A leucine on one of the target's helices sits amid this binding site, a nonpolar spot surrounded by arginines and glutamates. The target is aminoglycoside N(6')-acetyltransferase type 1 from Opitutaceae, possibly one domain of it, and the binder is a 63-residue minibinder.

Target: MSNFQIRAATPEDDASWMRLRKALWPDCSPDRFAVERELYQRCAGVIALAFDENNHAFGFAEVTIRREHVSGSRHDVIPYLEGWYVDPLRQGEGVGRALIDFVSDWARSAGYTELASDTELENVLSQHAHKRLGFREVERVVSFIKDLDE

Starting binder: MDERVREVLREFREEFSRAKTQEEVDEVARSLLEFIREEFEDDEEAADILYQFLLRFIQKARR

That leucine is target L39. Binder helices 2 and 3 meet it, and the binder's tail reaches target W25. All structures here are computed rather than measured, as is every judgment of whether binding rises, falls or holds.

## Variant 1: D26N/L54F/R63L

Binder D26 bonds to target S29 and R32, L54 rests on target L39, and R63 pairs with target E120. Following these swaps, the complex shows severely impaired predicted binding.

No reliable pose emerges. Lost salt bridges or crowding by phenylalanine could be responsible, and the starting design stays.

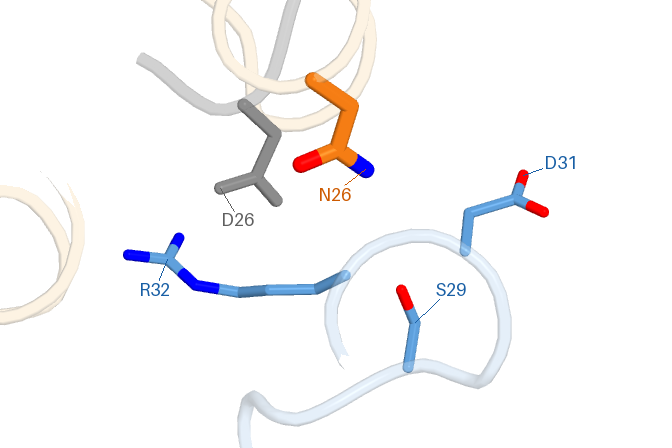
D26N near target S29, D31 and R32, with the old side chain gray, the new one orange and target residues blue. Only one of the repeated predictions is pictured each time, with dashes for its possible hydrogen bonds; a bond that most other predictions lack is treated as absent in the text.

## Variant 2: L55A/R56F/R62F

Binder L55 covers target L39 and Y40, while R56 and R62 form salt bridges with target E68 and E36, respectively. With these swaps, the binder is predicted to bind less avidly.

The pose shifts: A55 keeps only target L39, F56 has no steady partner, and F62 leans on target R32. Less nonpolar cover and lost charge pairing probably both matter.

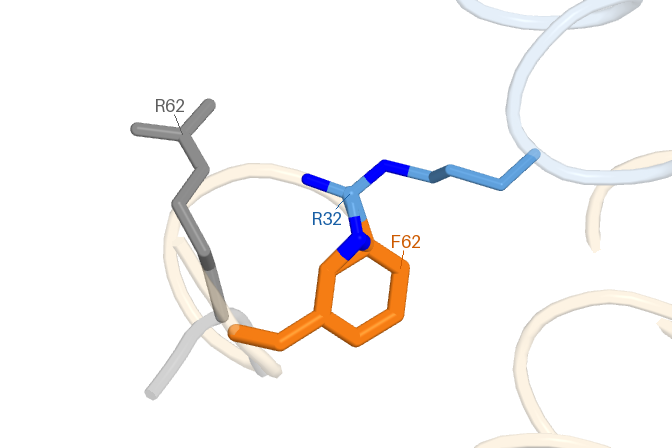
R62F beside target R32, with the old binder laid onto the new pose.

## Variant 3: V25E/L55V/R56Y

Binder V25 grazes target R32, L55 lies against target L39 and Y40, and R56 pairs with target E68. If these swaps are made, the binder is expected to bind far worse.

The pose is too uncertain to read. Valine's shorter reach and the missing arginine charge are possible causes.

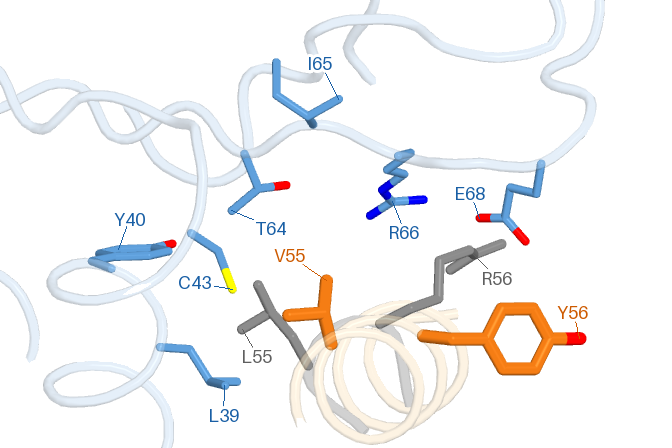
L55V/R56Y near target L39, Y40, R66 and E68.

## Variant 4: R37K

Binder R37, on helix 2, pairs with target E38 but lies near the like charge of target R42. In the modelled complex, this variant binds more favorably than the starting design.

Lysine keeps the salt bridge and now rests against target R42, despite their shared charge. Its slimmer tip may fit better here. This becomes the best design so far.

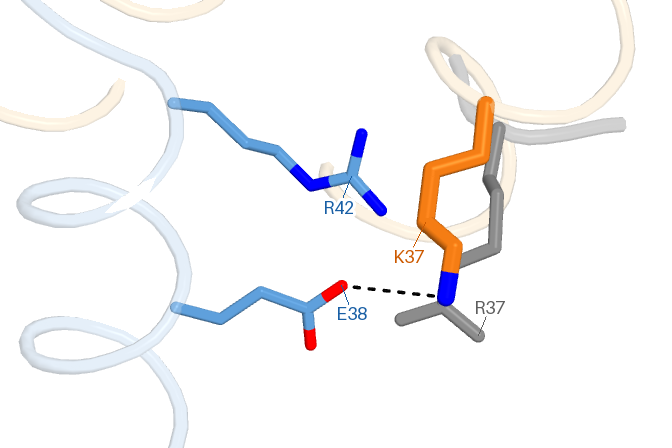
R37K beside target E38 and R42.

## Variant 5: D48E/I58A/A61D

Binder I58 sits against target R32 and E36, while D48 and A61 brush target R42 and R32, respectively. Introducing these swaps is predicted to lower binding sharply.

No dependable pose results. Alanine may leave a gap at 58, though the acidic swaps could also contribute.

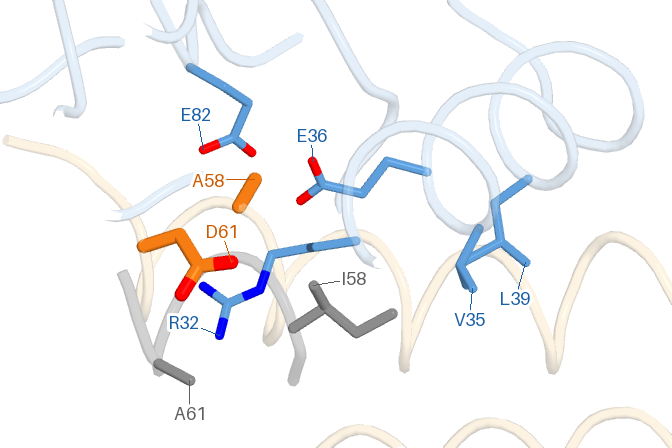
I58A/A61D near target R32, V35 and E36, with the variant laid onto the earlier design's pose.

## Variant 6: Y51I

Binder Y51, on helix 3, lies across target L39 and R42 and hydrogen-bonds to the latter. Following this swap, the complex shows greatly impaired computed binding.

Isoleucine touches both residues but loses the hydrogen bond, and binder Q52 leaves target C43. A short, branched, nonpolar side chain seems ill suited to this partly polar surface.

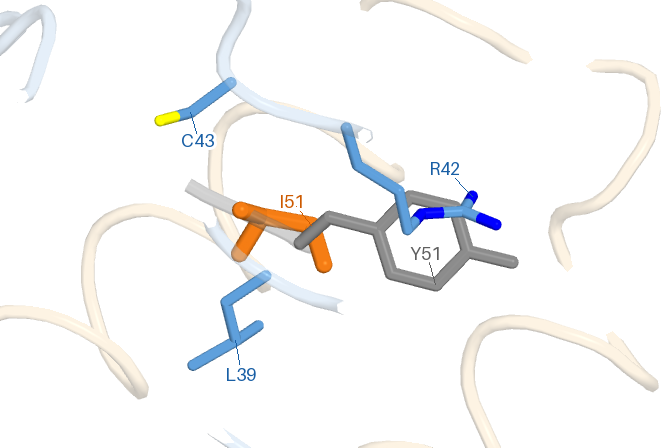
Y51I beside target L39, R42 and C43.

## Variant 7: Q22P/F53A/Q59H

Binder Q22 hydrogen-bonds to target R32, F53 skims target R67, and Q59 bonds to target Y40 while touching target E82. With these swaps, the binder is expected to bind more avidly.

P22 meets target D27, and its backbone bonds to target R32. H59 hydrogen-bonds to target E36 and E82, while A53 has no lasting contact. A closer fit at either end of the interface could explain the gain. All three swaps carry forward.

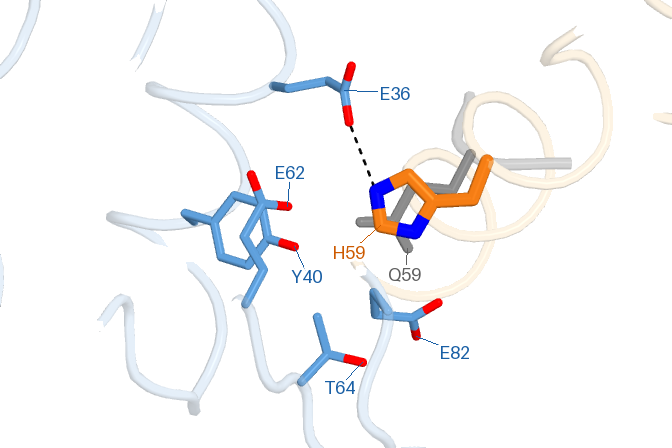
Q59H among target E36, Y40 and E82.

## Variant 8: K37N/L55Y/R56D

Binder K37 and R56 pair with target E38 and E68, respectively, and L55 nestles among target E36, L39, Y40 and T64. If these swaps are made, the model has the binder binding much worse.

Y55 adds target C43, but N37 offers target E38 only a hydrogen bond, and D56 hardly reaches the target. Losing both salt bridges plausibly hurts, as might tyrosine's bulk.

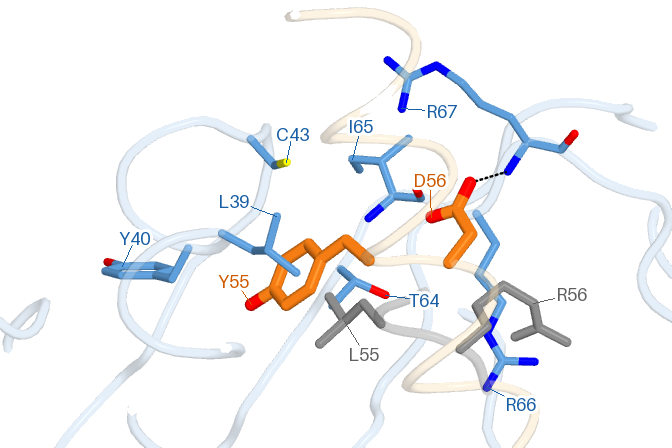
L55Y/R56D near target L39, Y40, C43 and R66.

## Variant 9: V28A/R30T/Y51R

Binder V28 has no steady partner, R30 touches target V35, and Y51 spans target L39 and R42. In the modelled complex, this variant binds about as favorably as the best design so far, which stays.

A28 remains out of contact and T30 only grazes target V35. R51 retains both of tyrosine's partners, perhaps because its long stem substitutes for the ring.

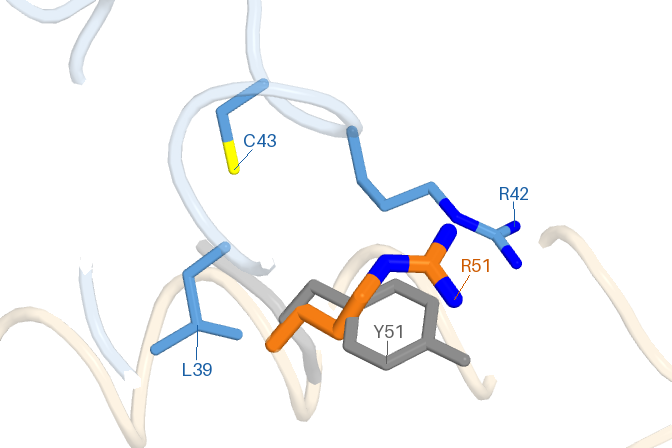
Y51R beside target L39, R42 and C43.

## Variant 10: Q52S/L54M/L55K

Binder Q52 touches target C43 and R67, while L54 and L55 both meet target L39. Introducing these swaps is expected to lower binding.

S52 bonds to the backbone of target I65, M54 keeps target L39, and K55 lies among target L39, Y40, C43 and T64. Placing a charge in that largely nonpolar patch is a likely cost.

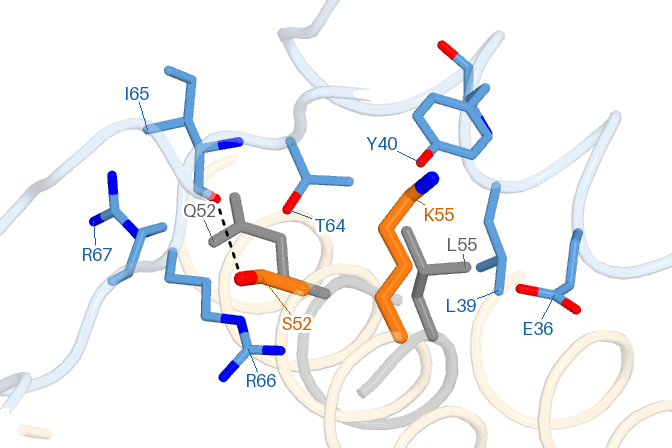
L55K/Q52S near target L39, Y40, T64 and I65.

## Variant 11: R30V/E44P/I58L

Binder R30 rests on target V35, E44 has no steady partner, and I58 contacts target R32 and E36. Following these swaps, the complex shows improved predicted binding.

V30 touches target D31, L58 keeps target E36, and P44 stays clear of the target. Binder A29 now meets target V35, and H59 adds a bond to target Y40. The helices may seat better, though no single swap can be credited. This is now the best design so far.

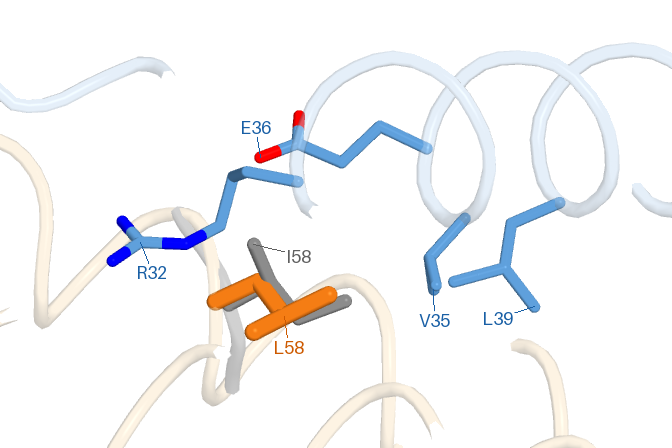
I58L near target R32, V35, E36 and L39.

## Variant 12: P22D/D26L/Q52L

Binder P22 contacts target D27 and R32, D26 bonds to target S29 and R32, and Q52 meets target C43 and the backbone of target I65. With these swaps, the binder is predicted to bind far less avidly.

D22 loses its partners, while L26 and L52 still touch the target but make no polar bonds. Binder A29 and L33 leave target V35, suggesting that helix 2 has lost an anchor.

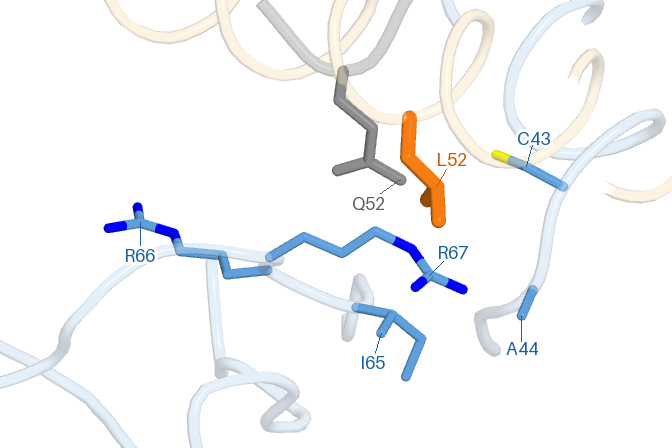
Q52L beside target C43, I65 and R67.

## Variant 13: P22A/E27V/Y51R

Binder P22 meets target D27 and R32, E27 has no regular partner, and Y51 covers target L39 and R42. If these swaps are made, the binder is expected to bind about equally well.

A22 preserves proline's contacts, including the backbone bond, so the ring seems dispensable. V27 stays out of contact and R51 keeps both partners. None of the swaps is retained.

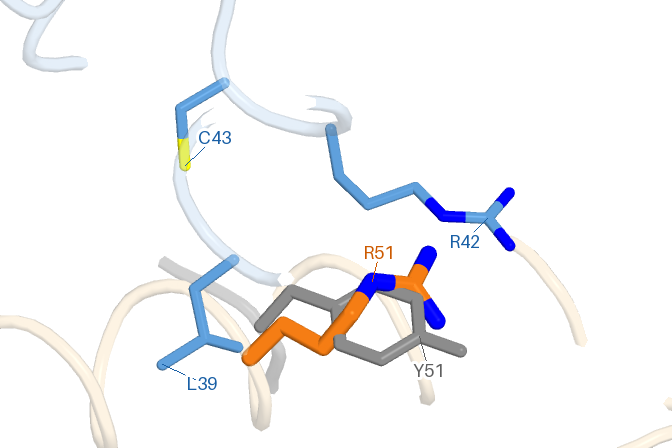
Y51R near target L39, R42 and C43.

## Variant 14: H59Q

Binder H59 hydrogen-bonds to target E36, Y40 and E82. In the modelled complex, this variant binds about as favorably as the best design so far.

Glutamine touches target E82 without those bonds. They apparently add little, which hints that the gain in variant 7 came from its other swaps. Histidine stays.

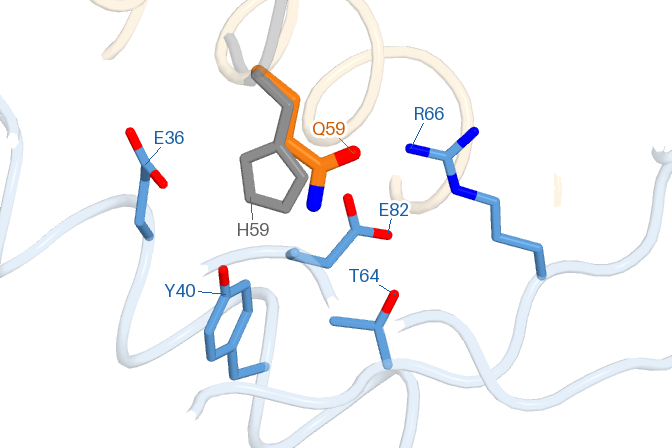
H59Q among target E36, Y40 and E82.

## Variant 15: L33S/Y51M/Q52M

Binder L33 lies against target V35 and E38, Y51 bonds to target R42, and Q52 bonds to the backbone of target I65. Introducing these swaps is predicted to lower binding greatly.

S33 retains only target V35. Both methionines keep their close neighbours but lose the hydrogen bonds. A smaller residue at 33 and the missing polar tips may each contribute.

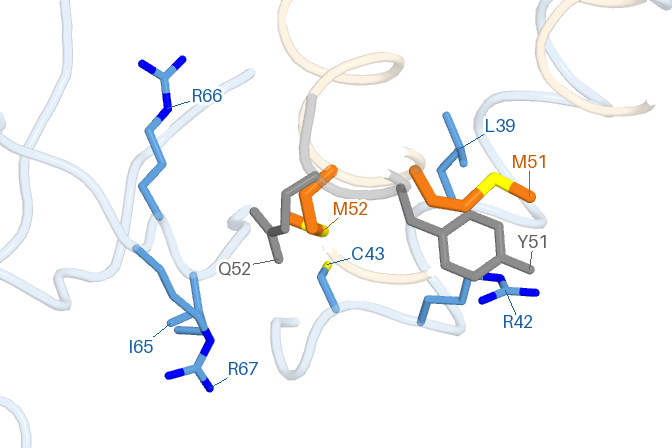
Y51M/Q52M near target L39, R42, C43 and I65.

## Variant 16: Y51R

Binder Y51 again starts against target L39 and R42, bonded to the latter. Following this swap alone, the complex shows essentially unchanged computed binding, and tyrosine stays.

Arginine keeps both contacts despite the like charge, so that hydrogen bond is not essential. Set beside isoleucine and methionine, this suggests a preference for a long side chain with a polar end.

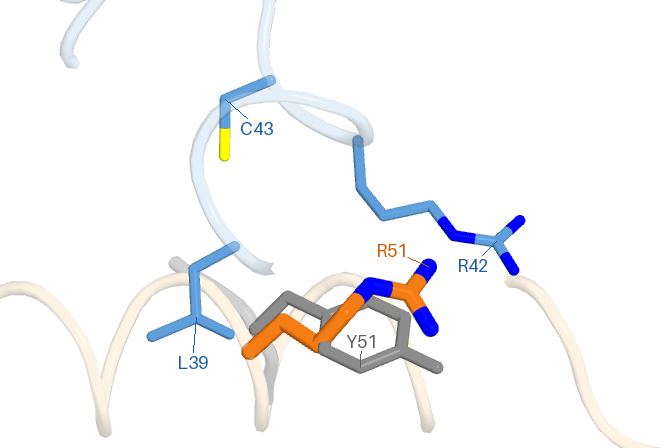
Y51R alone, beside target L39, R42 and C43.

## What the predictions favor

The best design overall is variant 11, carrying Q22P/R30V/R37K/E44P/F53A/I58L/Q59H. It has a confidently modelled interface and is predicted to bind far better than the start.

Final binder: MDERVREVLREFREEFSRAKTPEEVDEVAVSLLEFIKEEFEDDPEAADILYQALLRFLHKARR

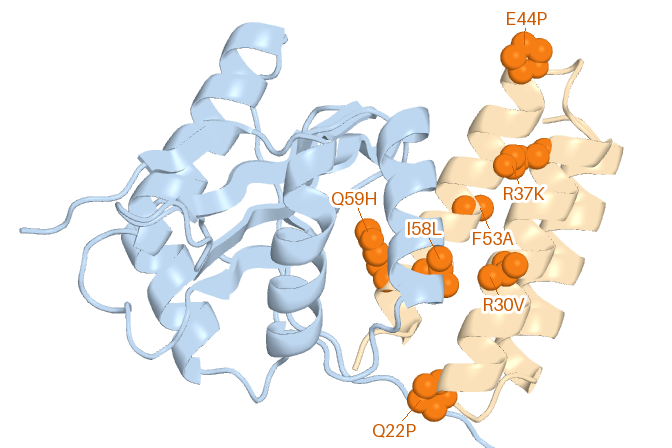
The final complex, with the target pale blue, the binder pale orange and side chains that differ from the start as orange spheres.

The predictions favor nonpolar cover over the target's central helix, with binder leucines at 33, 54, 55 and 58 facing target V35, E38, L39, Y40 and E36. Binder position 51 suits tyrosine or arginine across target L39 and R42.

Around this core, they favor complementary charges: binder D26 for target R32, K37 rather than arginine for target E38, R56 for target E68, and R62 for target E36 and E62. Binder Q52 adds a bond to the target backbone. Position 22 accepts proline or alanine, and 59 histidine or glutamine.

The clearest change to avoid is isoleucine at binder position 51. Shrinking the core residues, putting a charge or a ring at 55, and removing the rim's salt bridges also accompany weaker predicted binding, although those swaps were only tried in combination.